Nanobody mutations against a bacterial DUF6957 family protein

A leucine on a short helix near the end of the chain marks this site on a bacterial DUF6957 family protein. Nearby loops supply a tryptophan and an arginine, and a histidine ends the sequence. Structures and outcomes here are all computed, so each statement about binding reflects a predicted interface, not a measurement.

Target sequence: MSTPTEALNGLDLCVQEAADLVEREYGPGQRWCLVKHWTMLTVAGVGQPLLYAETVIHDSAGRFAQGEWVRTSPAVEPPANGLFRTRNTLYILNGPGAAASTTPQVVLSLH

Starting nanobody: QVQLQESGGGLVQAGGSLRVSCAASGRISRSDTMAWFRQAPGKEREFLAAMFHDGFILYGDSVRGRFTISRDYAKNSVDLQLDGLRPEDTAVYYCAAYGGRSGYSRSPPPVYWGQGTQVTVSS

Numbering is sequential along each chain, without an antibody scheme. Mutations are always in the binder, and each round is built on and compared with the running best.

Round 1. With valine in place of Phe52, aspartate in place of Gly99 and threonine in place of Gly103, predicted binding is greatly reduced. In the starting binder, the CDR2 ring of Phe52 lies against target Leu50, Ser73, Pro74 and Leu108. In CDR3, Gly99 grazes target Arg71 and Gly103 hydrogen-bonds through its backbone to target Trp69. Valine may be too short to replace the ring, but the variant has no reliable pose to confirm this.

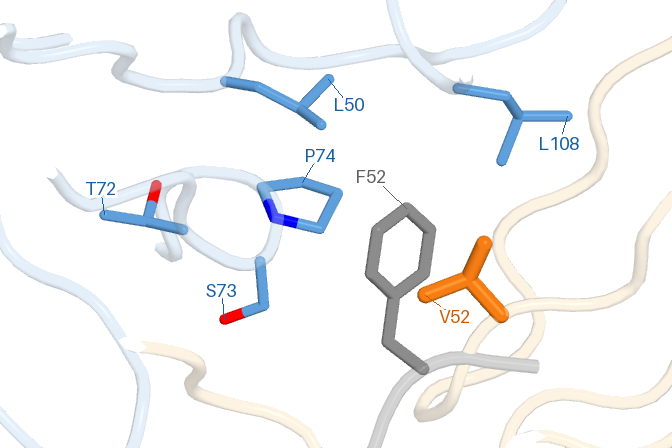
Valine in place of binder Phe52 near target Leu50, Ser73, Pro74 and Leu108, with the old side chain gray, the new one orange and target residues blue. The close-ups each come from a single predicted structure, whose polar contacts are dashed; the discussion ignores those that don't recur across predictions.

Round 2. Valine in place of Gly55, leucine in place of Gly103 and valine in place of Pro108 make a variant that badly underperforms in silico. Both glycines make backbone hydrogen bonds, Gly55 to target Arg87 and Gly103 to target Trp69, while binder Pro108 rests on target His111. The new side chains could disturb the loop shapes behind these contacts, although the pose is too uncertain to tell.

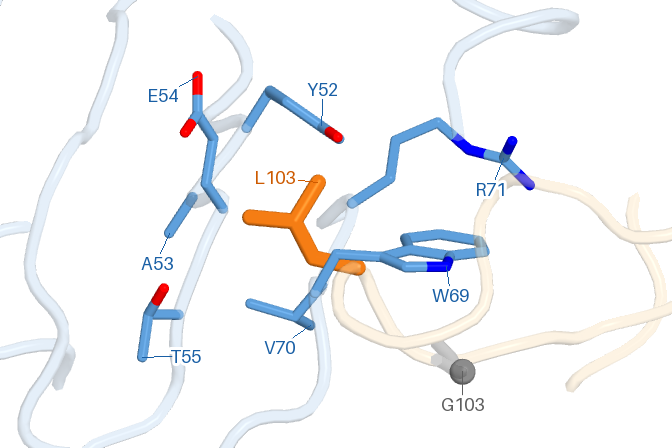
Leucine in place of binder Gly103, laid onto the earlier pose near target Trp69, Val70 and Arg71.

Round 3. Leucine in place of Gly99 is predicted to be harmless, with no clear gain. The glycine only brushes target Arg71, and the leucine has no consistent partner, so this CDR3 position seems to have room for bulk without using it. The starting design remains the running best.

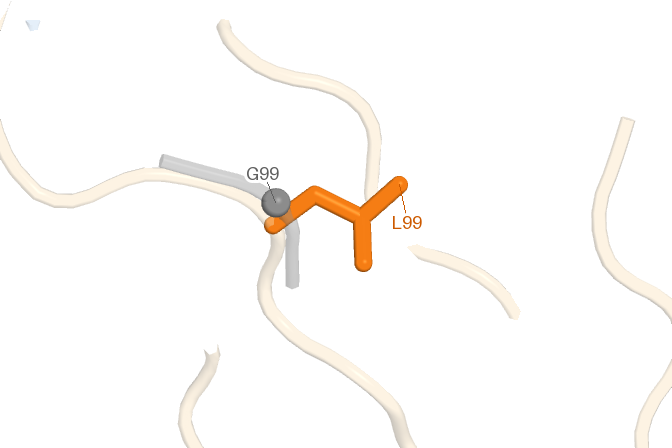
Leucine in place of binder Gly99, with no target residue close enough to draw.

Round 4. For leucine in place of Ser102, glutamine in place of Ser105 and valine in place of Arg106, the predicted effect is strongly negative. Binder Ser102 sits against target Phe64 and Val70, Ser105 grazes target Trp69 and His111, and Arg106 has no regular partner. Enlarging the serines may crowd CDR3, but no dependable pose emerges to show it.

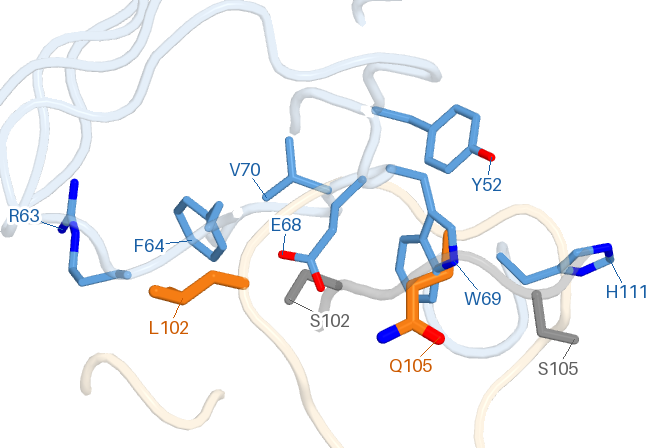
Leucine in place of binder Ser102 and glutamine in place of Ser105, laid onto the earlier pose near target Phe64, Trp69, Val70 and His111.

Round 5. Tyrosine in place of Asp54, leucine in place of Phe56 and threonine in place of Pro108 are together predicted to be very harmful. Binder Asp54 hydrogen-bonds to target Ser73 and Arg87, Phe56 covers target Pro74, and Pro108 meets target His111. A small acid plausibly suits that polar, arginine-bearing patch better than a large ring. With the pose unresolved, no single mutation can be blamed.

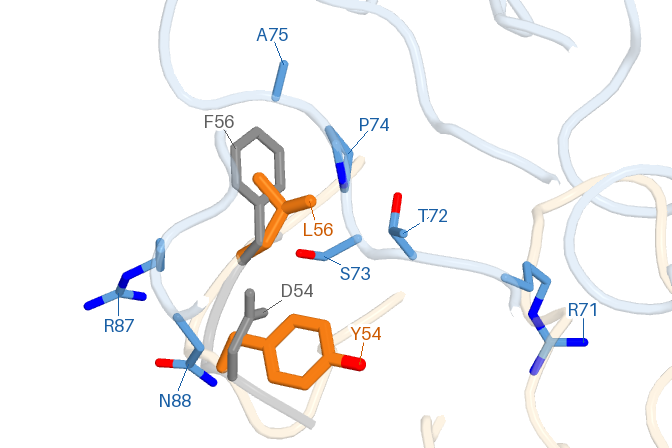
Tyrosine in place of binder Asp54 and leucine in place of Phe56, laid onto the earlier pose near target Ser73, Pro74 and Arg87.

Round 6. With glycine in place of Phe52, leucine in place of Tyr98 and tyrosine in place of Arg101, predicted affinity decreases. The binder gives up rings at 52 and 98 that lie on target Leu108. Arg101 touches target Phe64 and pairs backbones with target Arg71, though it is also near the like charge of target Arg63. Lost hydrophobic cover may outweigh any relief of repulsion, but the new pose is uncertain.

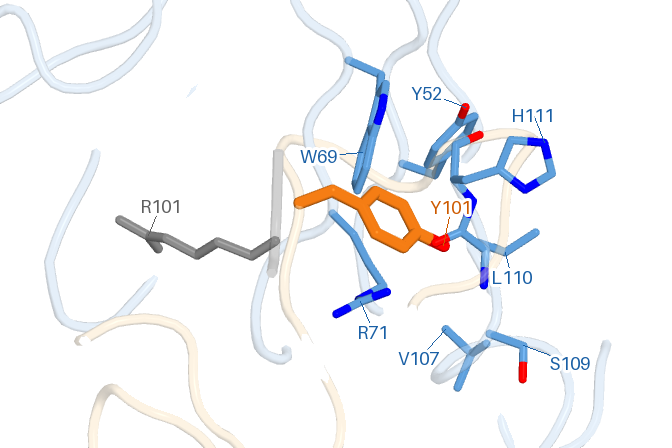
Tyrosine in place of binder Arg101, laid onto the earlier pose near target Trp69, Arg71 and His111.

Round 7. Combining leucine in place of Gly99, asparagine in place of Gly103 and asparagine in place of Tyr104 gives a variant that outperforms in silico. Binder Asn103 keeps the backbone bonds to target Trp69, adds a side-chain hydrogen bond to that backbone, and nestles against target Phe64, Glu68 and Trp69. Asn104 only skims the loop where the tyrosine met target Gly67 and Glu68, and Leu99 has no lasting contact. The pose shifts: binder Phe52 leaves target Leu50, Ser73 and Pro74 and gains Val107, while binder Phe56 gains target Val46 and Leu50. An amide suits exposed backbone, so Asn103 is a plausible contributor, though it is not tested alone. All three mutations enter the running best.

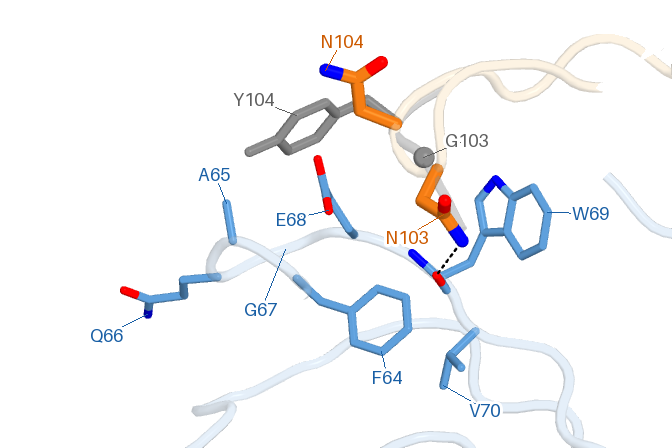
Asparagine in place of both binder Gly103 and Tyr104, near target Phe64, Gly67, Glu68 and Trp69.

Round 8. When leucine stands in place of Thr33, predicted affinity decreases sharply. This CDR1 position goes from grazing target Leu108 to packing against it. Elsewhere, binder Phe52 loses target Val107, Leu58 loses target Val43, and Asn103 no longer packs against target Trp69. The larger side chain appears to buy a local contact at the expense of the wider fit.

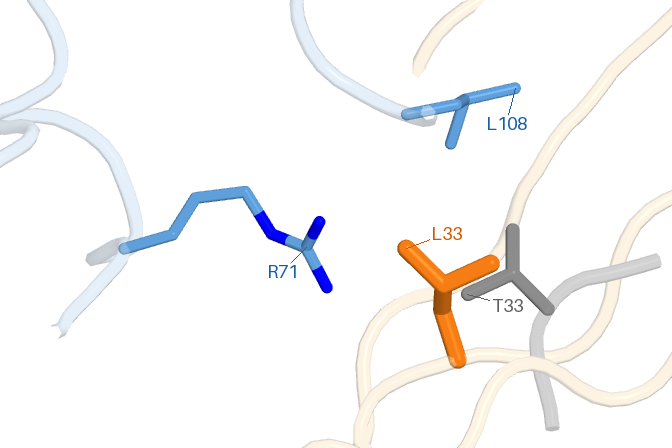
Leucine in place of binder Thr33, near target Arg71 and Leu108.

Round 9. Arginine in place of Gly100 leaves predicted binding essentially unchanged. Neither residue holds a contact with the target in this pose, so the added charge seems to have nothing to act on. The round 7 design stays the running best.

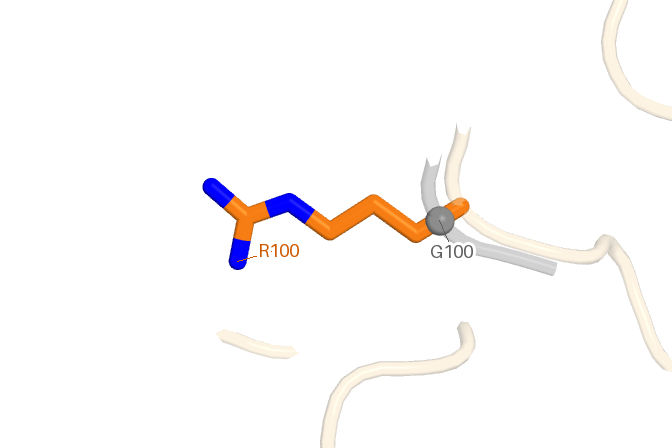
Arginine in place of binder Gly100, with no target residue near enough to show.

Round 10. Proline in place of Ser102, asparagine in place of Arg106 and leucine in place of Pro109 greatly reduce predicted binding. Binder Arg106 now hydrogen-bonds to the backbone of target Glu54 and Gly67, and the shorter asparagine loses this. Position 102 moves from grazing target Trp69 to touching His111, and position 109 loosens against target Ser109. Binder Arg64 also loses its bond to target Ala44. New contacts, including binder Ala35 on target Leu108, apparently fail to compensate.

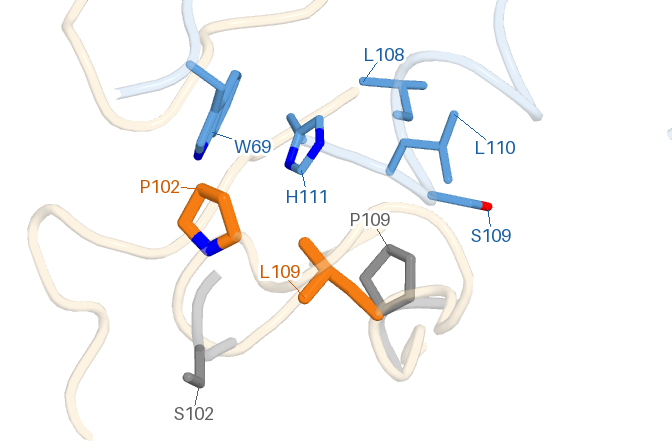
Leucine in place of binder Pro109 and proline in place of Ser102, with the old binder laid onto the new pose near target Trp69, Ser109 and His111.

Round 11. A variant with asparagine in place of Ala50, threonine in place of Asp54 and methionine in place of Tyr98 underperforms by a wide margin in silico. Binder Ala50 skims target Leu108, Tyr98 packs against it, and Asp54 lightly touches target Arg71 and Ser73. Adding a polar group and removing a ring may suit the target leucine poorly, but there is no trustworthy pose to check.

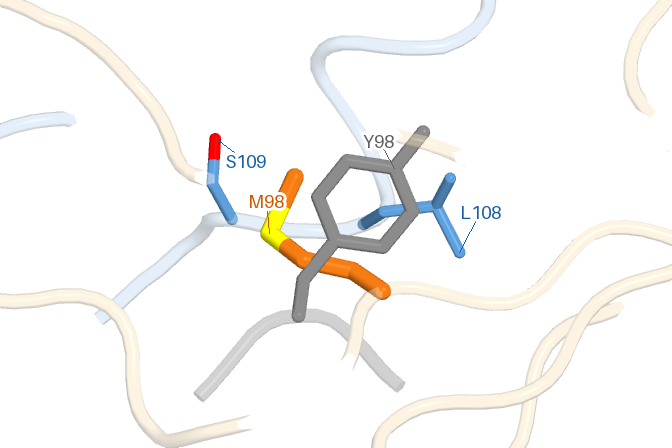
Methionine in place of binder Tyr98, near target Leu108 and Ser109.

Round 12. With leucine in place of Thr33, leucine in place of Phe56 and arginine in place of Gly100, predicted binding is improved. Binder Leu33 lies against target Leu108 and His111, and its backbone hydrogen-bonds to the histidine. Arg100 also reaches target His111, as do new backbone bonds from binder Ser31 and Arg101. Leu56 keeps the ring's hydrophobic partners, target Val46, Leu50 and Pro74. Alone, Leu33 is predicted to be harmful and Arg100 neutral, so context matters. The smaller residue at 56 may let the binder settle toward the target's chain end, though it is never isolated. All three join the running best.

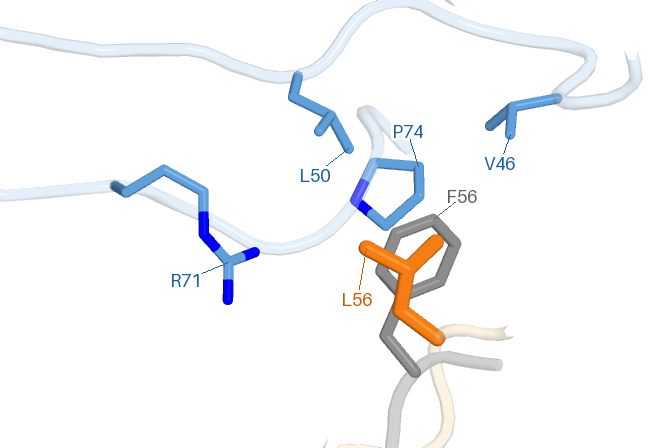
Leucine in place of binder Phe56, near target Val46, Leu50 and Pro74.

Round 13. The predicted effect of tyrosine in place of Arg101, valine in place of Asn103 and glutamate in place of Arg106 is strongly negative. All three original residues hydrogen-bond to target backbone: Arg101 at Leu110 and His111, Asn103 at Trp69, and Arg106 at Glu54 and Gly67. Valine has no side-chain donor, and glutamate could be repelled by target Glu54. These remain inferences, since the variant finds no convincing pose.

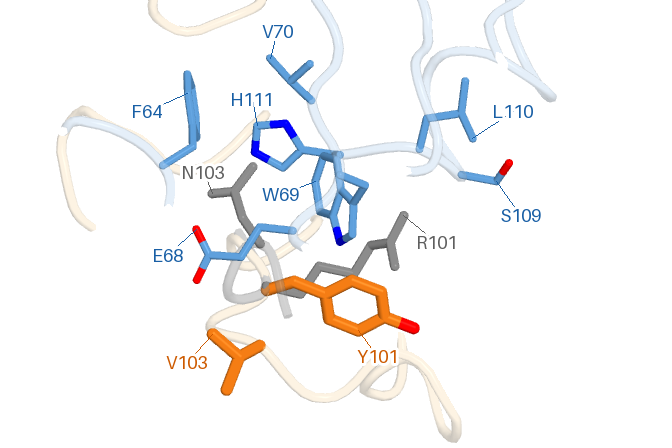
Valine in place of binder Asn103 and tyrosine in place of Arg101, laid onto the earlier pose near target Glu68, Trp69, Leu110 and His111.

Round 14. Isoleucine in place of Leu56, serine in place of Arg106 and serine in place of Pro109 lower predicted affinity steeply. The pose shifts, and binder residue 56 leaves target Val46, Leu50 and Pro74 for the more polar Arg71, Thr72 and Ser73. Ser106 lacks the arginine's backbone partners, and binder Ser31 and Leu33 lose their bonds to target His111. Binder Ser109 gains hydrogen bonds to target Ser109, seemingly too little to offset the losses.

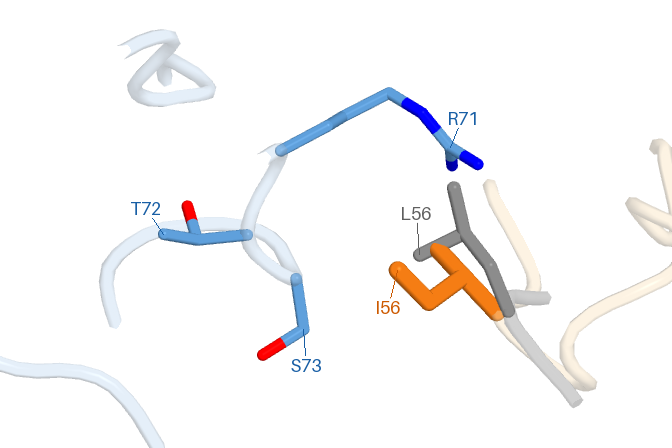
Isoleucine in place of binder Leu56, with the old binder laid onto the new pose near target Arg71, Thr72 and Ser73.

Round 15. Proline in place of Ala35 is predicted to be helpful. The alanine, at the end of CDR1, hardly reaches target Leu108, whereas proline packs against it. Its compact nonpolar ring probably fills a small gap, enough to outweigh the loss of binder Leu33's backbone bond to target His111. The running best takes up this mutation.

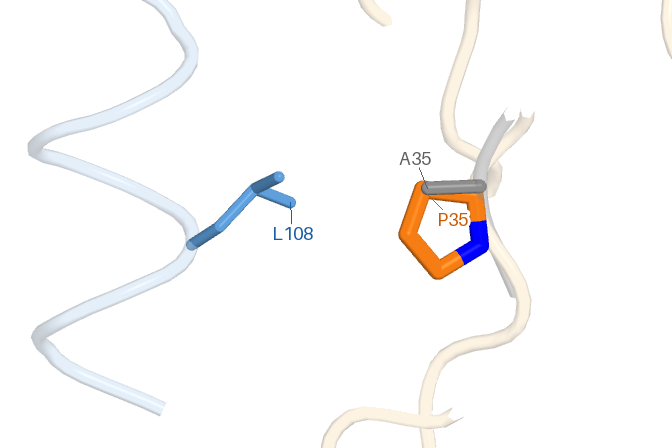
Proline in place of binder Ala35, beside target Leu108.

Round 16. With phenylalanine in place of Pro35, serine in place of Asn104 and serine in place of Arg106, predicted binding is much reduced. Binder Pro35 fits against target Leu108, Asn104 now rests on target Glu68, and Arg106 bonds to the backbone of target Glu54 and Gly67. Phenylalanine may overfill the gap and the serines may fall short, but no clear pose separates these possibilities.

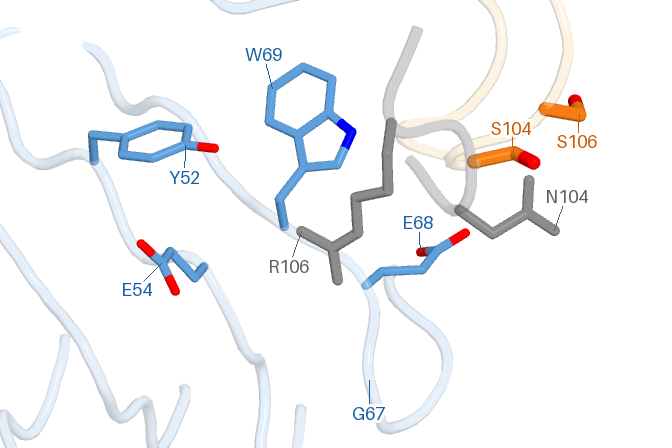
Serine in place of both binder Asn104 and Arg106, near target Glu54, Gly67 and Glu68.

The overall best is the round 15 design, which far outperforms the start in silico and has a confidently predicted interface. It carries Leu33, Pro35, Leu56, Leu99, Arg100, Asn103 and Asn104.

Final nanobody: QVQLQESGGGLVQAGGSLRVSCAASGRISRSDLMPWFRQAPGKEREFLAAMFHDGLILYGDSVRGRFTISRDYAKNSVDLQLDGLRPEDTAVYYCAAYLRRSNNSRSPPPVYWGQGTQVTVSS

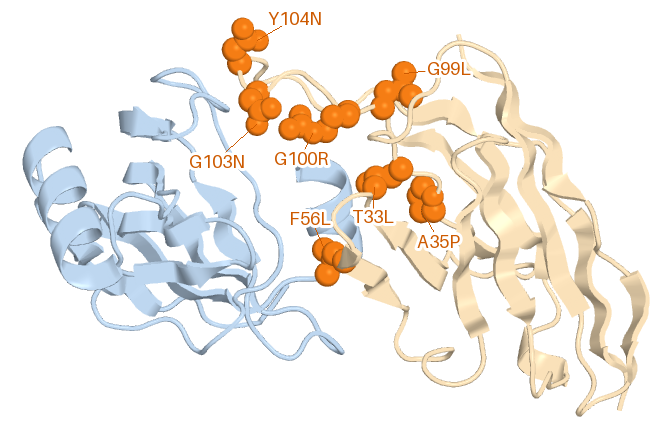
The whole final complex, with the target pale blue, the binder pale orange and side chains that differ from the start as orange spheres.

The predictions favor a close hydrophobic enclosure for target Leu108, built from binder Leu33, compact Pro35 and the rings of Phe37, Phe47, Phe52 and Tyr98. Binder Leu56 and Leu58 extend this cover over target Val46, Leu50, Pro74, Pro104 and Val107. Around it they favor polar partners: binder Asn103 and Arg106 donating hydrogen bonds to target backbone at Trp69, Gly67 and Glu54, binder Asp54 forming a salt bridge with target Arg71, and binder Ser31, Arg100 and Arg101 meeting target His111.

They disfavor leucine at binder 33 without its accompanying mutations. They also caution against removing the rings at 52 and 98, placing a large ring at 35, putting nonpolar or beta-branched residues at 103, and replacing Asp54, Arg101, Arg106 or the prolines at 108 and 109, although each of these changes appears only in combinations. Of all the mutations, only proline at 35 is predicted to improve binding on its own.